# Designing a minibinder against a Gfo/Idh/MocA-like oxidoreductase domain

An extended protein surface poses two chemical problems: its backbone needs hydrogen-bond partners, and its mixture of greasy and charged side chains needs matching neighbours. Here a 93-residue minibinder faces such a surface on the Gfo/Idh/MocA-like oxidoreductase N-terminal domain-containing protein of Parablautia intestinalis.

Target sequence: MEKRVFMKEIRLGTVGSDRTVQHILDKVKETPGIKLEAIYSKDAGKGHELAAAYGCNKVYTDMDWFLGDEEINTLYFAASAHPDYEQVKDVLLDGRNVILENSSCISPVQTKELLETAEESHLFLVMQYEGQDLVSLNANIECESA

Starting binder: SSRYGSVLVIVPLPEPISREDAEEVFDELEAFLEESGYEGYELKMLGILDDDGNAVTVNLFIPTRVDVEVPIEELEEIHEAIAEKAAELLGLN

Computed backbone of the complex, before any changes:
């Protein structure tokens, strides 16, 4: 895979409704070229609350319908989502980038296989540990340290 | 403690830059990481372009390493180093 890739738009689908989703959505809200396309939440009330807060028109409670939305080109799996190896692999093979919070559901061997799958498919897979300040050292990126 | 994790830095740009300028920033960041002794980490960039083909956001990331557990403090150090260097190269600091 090339180390430098360019595209027109990230159309993000999020899985989960916990605070890790709120952290990523706060940053996406400010970021040119990244759009919140759809929200999946098992809890419809929380899904609609997120959608209202971040201006999203698509809320899914059925994973098959969510994954069937071809406008989504990148998935974020929140800490509470707990995707297994097969679920992440299927998303990658379907041509979607993946950002996920690191979890014990995916072993190091499985992680290596997923990274290889992403590389072969010209996609990115990012695994984050819980509590990492993901996005932006806002002070650094905005050139405004407190 | 050690974890299997990655680094992601999202850099929204106050003004679009040319694709060529974004690529130059990436090349300098890659050299910076190598000089800093973070051997075995591979920097990648996803640039988001406007309709004119200029970059409006640059996403910088290092994919997860699975061959060795990495201390969380090292990942935080790399994250901060990339963010600070990127801000310097882009005139955002």
């Amino acid at each position: 895979m090339e180390k430098r890739v360019f595209m027109k738009e990230i159309r993000l689908g999020t899985v989960g409704s916990d605070r890790t989703v709120q952290h990523i959505l706060d940053k996406v809200k400010e970021t040119p070229g990244i759009k919140l396309e759809a929200i999946y939440s098992k809890d419809a009330g929380k899904g609609h609350e997120l959608a209202a807060a971040y201006g999203c028109n698509k809320v899914y409670t059925d994973m098959d319908w969510f994954l069937g939305d071809e406008e989504i080109n990148t998935l974020y799996f929140a800490a509470s989502a707990h995707p297994d190896y097969e679920q992440v692999k299927d998303v990658l093979l379907d041509g979607r980038n993946v950002i996920l919070e690191n979890s014990s559901c995916i072993s190091p061997v499985q992680t290596k296989e997923l990274l290889e799958t992403a590389e072969e498919s010209h996609l990115f897979l990012v695994m984050q540990y819980e509590g990492q300040d993901l996005v932006s050292l806002n002070a650094n990126i905005e050139c405004e340290s407190a | 403690s050690s974890r299997y994790g990655s680094v992601l830095v999202i850099v929204p740009l106050p003004e679009p830059i040319s694709r060529e300028d974004a690529e130059e920033v990436f090349d300098e960041l890659e050299a910076f990481l190598e000089e800093s002794g973070y051997e075995g980490y591979e920097l990648k960039m996803l640039g988001i372009l406007d309709d004119d083909g200029n970059a409006v956001t640059v996403n910088l990331f290092i994919p997860t390493r699975v061959d060795v557990e990495v201390p969380i403090e090292e990942l935080e150090e790399i994250h901060e180093a990339i963010a600070e260097k990127a801000a310097e190269l882009l005139g955002l600091n």

Every structure and effect described here comes from computer prediction, not measurement. Each mutant is built on and compared with the baseline, the best design so far.

## p.Gly47Asn and p.Phe61Met

This mutant ranks far worse and is discarded. In the baseline, binder Gly47 in strand 2 pairs its backbone with target Val5 and Met7, while Phe61 in strand 3 rests against target Phe124 and Val126. The mutant cannot be placed reliably, so crowding of the strand pairing by asparagine is only a guess.

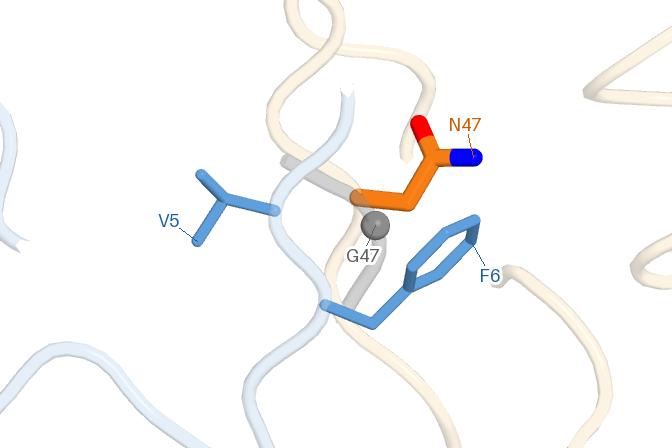
p.Gly47Asn beside target Val5 and Phe6, with the old side chain gray, the new one orange and target residues blue. Throughout, dashed lines are the polar contacts of just the one model drawn; the text follows the consensus of the predictions, so the two can differ.

## p.Leu46Phe and p.Leu49Glu

The modelled interface improves greatly, making this the baseline. In strand 2, Phe46 keeps leucine's contacts with target Val5, Met7 and Phe124, and trades target Ile10 for His122 and Leu123. Glu49 preserves the contact with target Phe6 and the backbone bond to Met7. The broader ring may fill this largely hydrophobic patch better, but the binder also shifts and neither substitution is isolated.

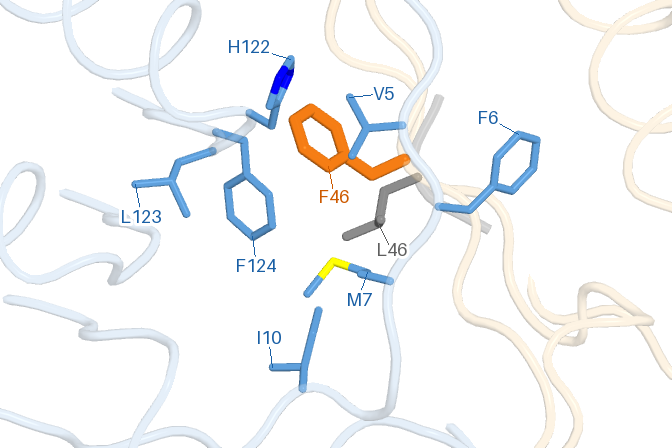
p.Leu46Phe with target Val5, Met7, His122, Leu123 and Phe124.

## p.Glu23Gln and p.Asp50Gln

Predicted binding is much weaker, so the baseline stays. In helix 1, Gln23 still touches target Phe6 but leaves Arg4, plausibly because the attracting charge is gone. In strand 2, Gln50 loses aspartate's backbone hydrogen bond to target Lys8, and the binder repositions.

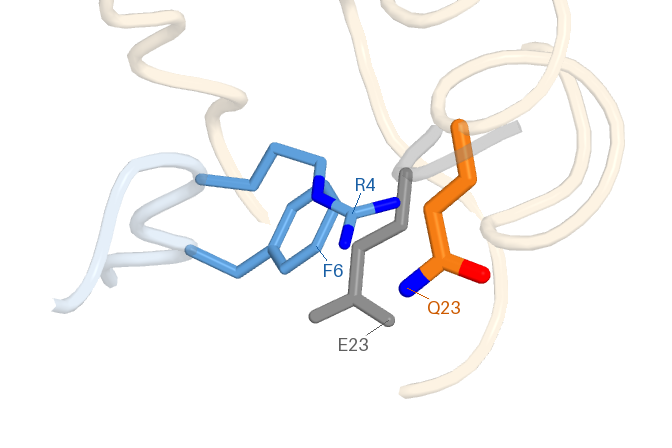
p.Glu23Gln near target Arg4 and Phe6.

## p.Ala22Phe, p.Leu60Phe and p.Glu76Asn

Together these are expected to hurt badly and are dropped. Phe22 in helix 1 presses on target Phe6, which alanine only grazed, and Phe60 in strand 3 moves from target Phe124 to Ile10 and Ile34. Asn76 in helix 2, previously without a stable partner, brushes target Tyr129 and Gln132. The binder shifts and its Glu23 and Met45 leave target Phe6, so the added bulk may displace existing packing.

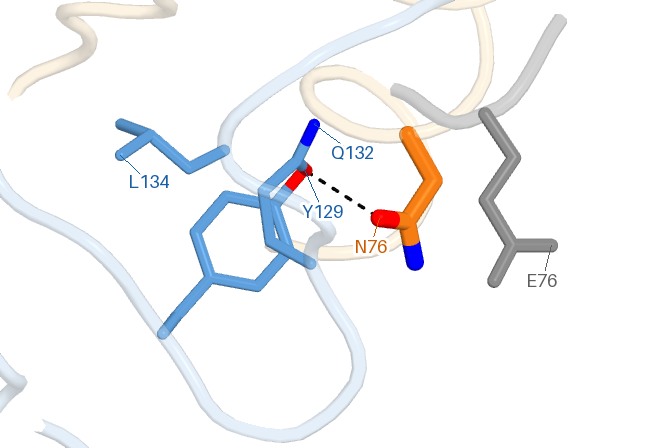
p.Glu76Asn near target Tyr129, Gln132 and Leu134.

## p.Glu23Lys, p.Lys44Gly and p.Phe46Met

The modelled interface deteriorates sharply, and the baseline holds. Gly44 in strand 2 forfeits lysine's salt bridge with target Glu119, and Met46 retains only target Val5 and Phe124 from the ring's patch. Lys23 keeps glutamate's neighbours but puts a positive charge beside target Arg4. Any of these could contribute.

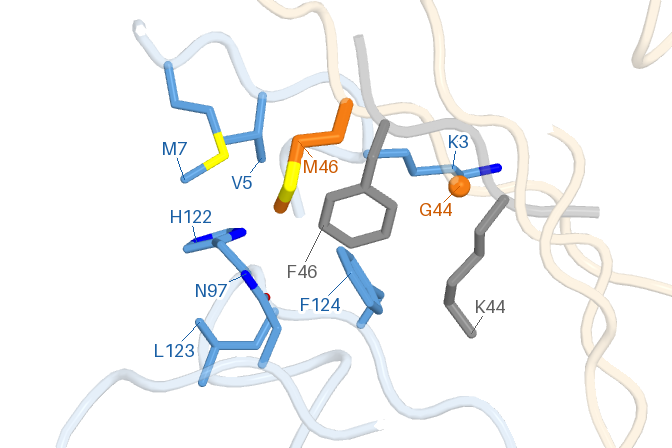
p.Phe46Met and p.Lys44Gly with target Lys3, Val5, Met7, His122 and Phe124.

## p.Ile62Leu and p.Ile72Val

This pair ranks better and is carried forward. Leu62 in strand 3 keeps target Phe124 but releases Val126, while Val72 in helix 2 meets target Tyr129, which isoleucine did not hold in the baseline. Binder Leu8 and Pro12 also gain target Phe124 and Leu137, respectively, suggesting that small shape changes let the wider surface settle.

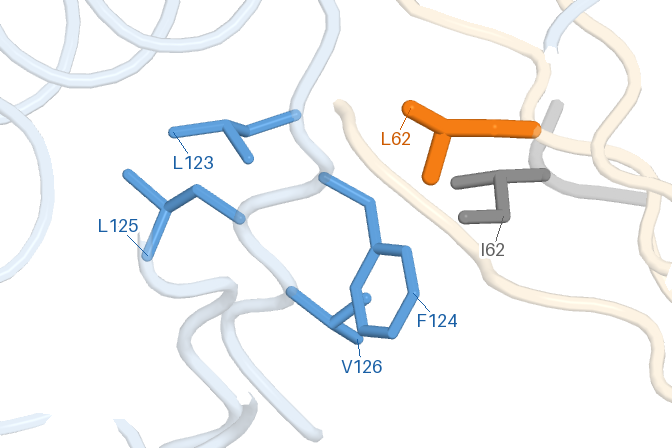
p.Ile62Leu beside target Phe124 and Val126.

## p.Leu29Val and p.Glu76Phe

Predicted binding is far weaker, and the mutant is set aside. Phe76 touches target Gln132 in place of glutamate's Tyr129. Position 29 in helix 1 has no lasting target contact either way. The contacts explain little, though β-branched valine might unsettle the helix.

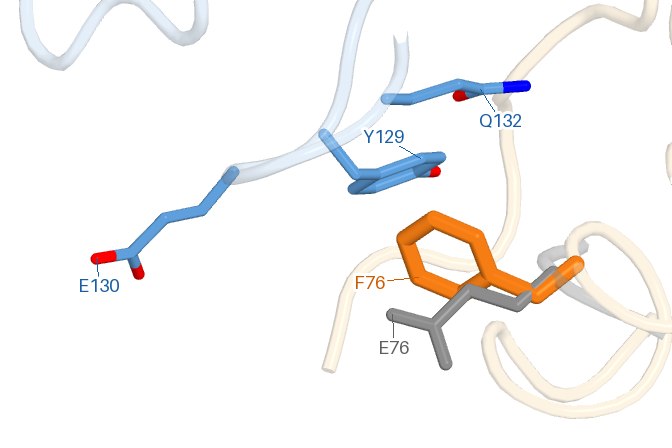
p.Glu76Phe near target Tyr129, Glu130 and Gln132.

## p.Asn59Leu, p.Phe61Tyr and p.Glu76Phe

These three are expected to help and enter the baseline. Strand 3 positions 59 and 61, both previously disengaged, now reach the target: Leu59 meets its Ile10 and Phe124, and Tyr61 lies along its Phe124, Leu125 and Val126, hydrogen-bonding to the Leu125 backbone. Tyrosine suits a greasy strand with an available backbone partner. Phe76 extends from target Tyr129 to Gln132 and Leu134. Since it also appears in the previous mutant, its effect seems to depend on its companions.

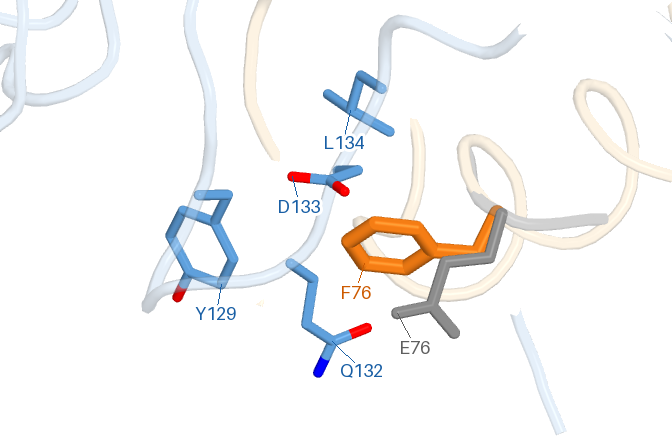
p.Glu76Phe with target Tyr129, Gln132 and Leu134.

## p.Phe26Tyr and p.Leu92Ser

The ranking barely moves, so neither is kept. Tyr26 in helix 1 lies against target Lys3 and Arg4 just as phenylalanine does. Ser92, in the terminal loop, gives up target Asn140 and merely skims Ile141, suggesting that leucine's contact matters little.

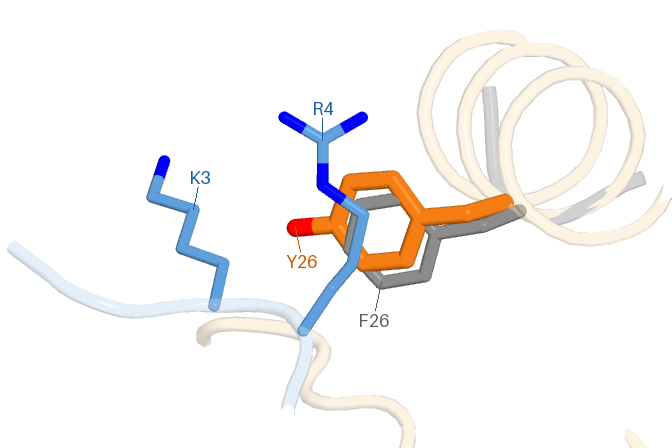
p.Phe26Tyr against target Lys3 and Arg4.

## p.Asp27Trp and p.Phe76Tyr

Predicted binding is essentially unchanged, as is the baseline. Trp27 in helix 1 loses aspartate's salt bridge with target Arg4, perhaps affordably because binder Glu23 also pairs with that arginine. Tyr76 keeps target Gln132 and Leu134 but not Tyr129.

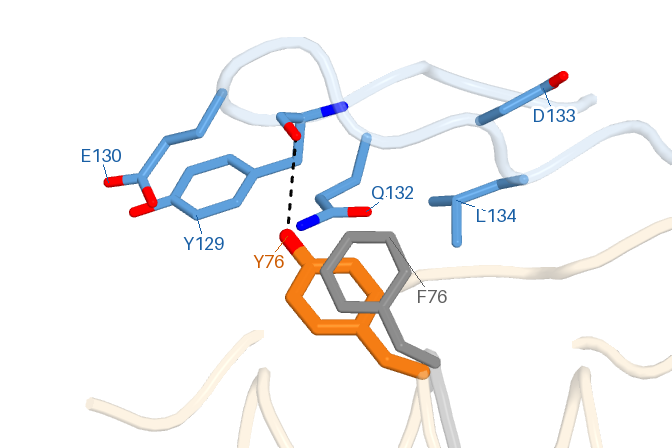
p.Phe76Tyr near target Tyr129, Gln132 and Leu134.

## p.Tyr4Phe and p.Ala87Leu

This mutant ranks level with the baseline and is not adopted. Binder loop residue 4 rests on target Lys112 with or without its hydroxyl. Leu87 in helix 2 reaches target Ala139 and Asn140, where alanine made only a glancing contact, without evident benefit.

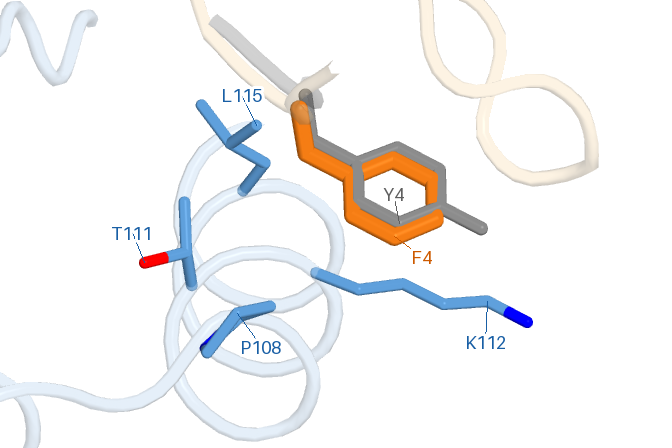
p.Tyr4Phe near target Pro108, Thr111, Lys112 and Leu115.

## p.Glu23Pro and p.Phe26Asp

The modelled interface deteriorates, so both are dropped. Asp26 forms a salt bridge with target Arg4 but sacrifices the ring's packing on Lys3 and Arg4. Pro23 loses target Phe6, and the bridges from binder positions 23 and 27 to Arg4 disappear. Proline may also distort helix 1.

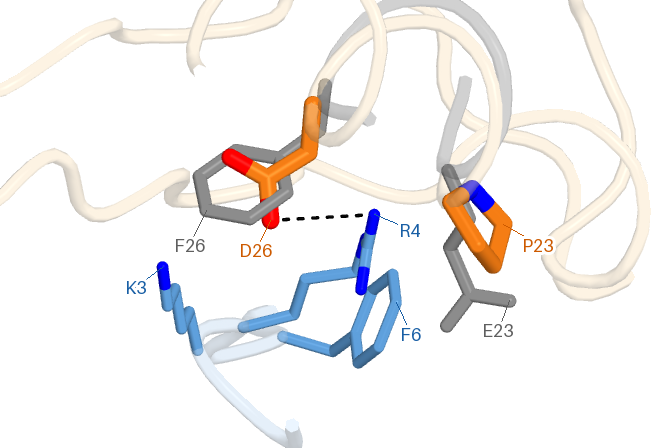
p.Phe26Asp and p.Glu23Pro with target Lys3, Arg4 and Phe6.

## p.Phe26Met and p.Met45Leu

No real effect is expected, and the baseline stands. Met26 keeps target Arg4 but not Lys3. Leu45 in strand 2 loses target Arg4 while retaining Phe6 and the backbone bonds to Lys3 and Val5. With the pairing intact, other hydrophobic side chains apparently suffice.

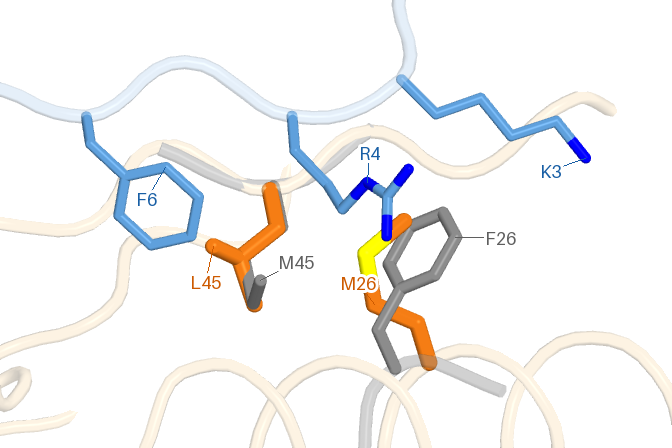
p.Met45Leu and p.Phe26Met beside target Lys3, Arg4 and Phe6.

## p.Glu49Leu and p.Tyr61Pro

This combination ranks far worse and is abandoned. Leu49 keeps glutamate's contacts, but Pro61 touches only target Phe124, losing Val126, Leu125 and the hydrogen bond. Proline also lacks the amide hydrogen used in sheet pairing, making it the likelier cause.

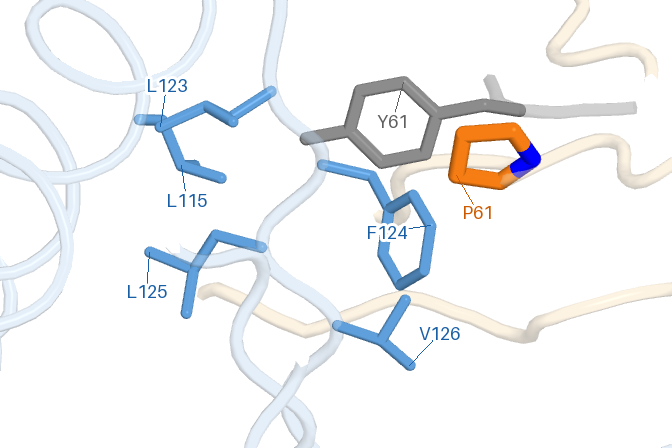
p.Tyr61Pro beside target Phe124, Leu125 and Val126.

## p.Phe76Leu and p.Glu80Lys

The modelled interface holds steady, and neither substitution is retained. Leu76 keeps only target Gln132, losing Tyr129 and Leu134, so the ring seems dispensable. Position 80 in helix 2 has no consistent partner with either charge.

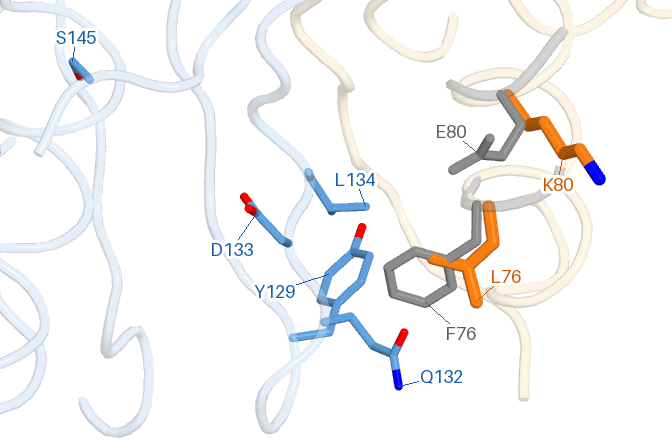
p.Phe76Leu and p.Glu80Lys near target Tyr129, Gln132 and Leu134.

## p.Ser6Tyr, p.Leu43Lys and p.Phe76Gln

These are expected to hurt substantially, leaving the baseline in place. In strand 1, Tyr6 exchanges serine's hydrogen bond to the target Leu125 backbone for one to Tyr129, and contacts target Leu115, Val126, Met127 and Tyr129. Loop residue 43 still only grazes target Lys3, now with a like charge. Gln76 loses the ring's packing, and binder Val72 leaves target Tyr129. The bulky tyrosine may disturb the fit, though its effect is not isolated.

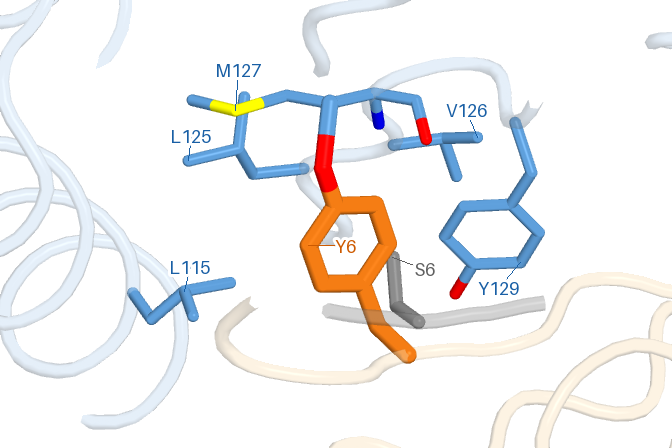
p.Ser6Tyr among target Leu115, Leu125, Val126, Met127 and Tyr129.

## p.Val9Leu and p.Glu80Leu

Predicted binding stays about the same, so the baseline is kept. Leu9 in strand 1 sits more fully against target Ser136 than valine does, but a small polar partner probably offers little hydrophobic burial. Position 80 again makes no stable contact.

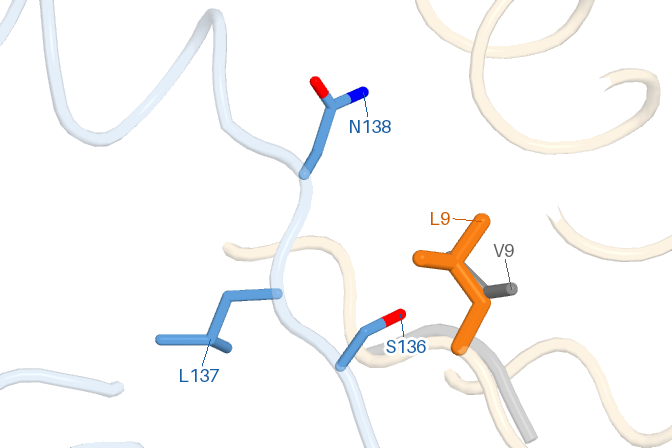
p.Val9Leu beside target Ser136, Leu137 and Asn138.

## What this target wants from a binder

The best design carries p.Leu46Phe, p.Leu49Glu, p.Asn59Leu, p.Phe61Tyr, p.Ile62Leu, p.Ile72Val and p.Glu76Phe. It ranks far better than the start, with a confidently predicted interface.

Final binder: SSRYGSVLVIVPLPEPISREDAEEVFDELEAFLEESGYEGYELKMFGIEDDDGNAVTVLLYLPTRVDVEVPVEELFEIHEAIAEKAAELLGLN

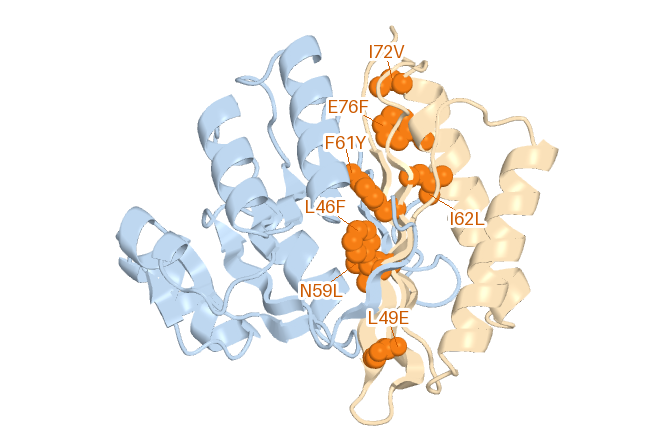
The final complex, with the target pale blue, the binder pale orange and side chains that differ from the start as orange spheres.

The predictions favor backbone pairing on two fronts: binder Met45, Gly47 and Glu49 with target Lys3, Val5 and Met7, and binder Leu8 and Ile10 with target Leu134, Ser136 and Asn138. Around target Phe124, they favor an aromatic at binder position 46, an aliphatic at 59 and a hydrogen-bonding aromatic at 61, although these arrive alongside other substitutions.

At the charged edge, the favored pattern is acidic Glu23 facing target Arg4, Lys44 facing target Glu119, and a large, mostly nonpolar side chain at binder position 26. Binder positions 27, 80, 87 and 92 appear tolerant, and 76 accepts phenylalanine, tyrosine or leucine.

Judging from the combined substitutions, the predictions argue against proline at binder positions 23 and 61, removing the acid at 23, replacing Gly47 with asparagine, and adding bulky rings at 6, 22 or 60, even when those rings make new contacts.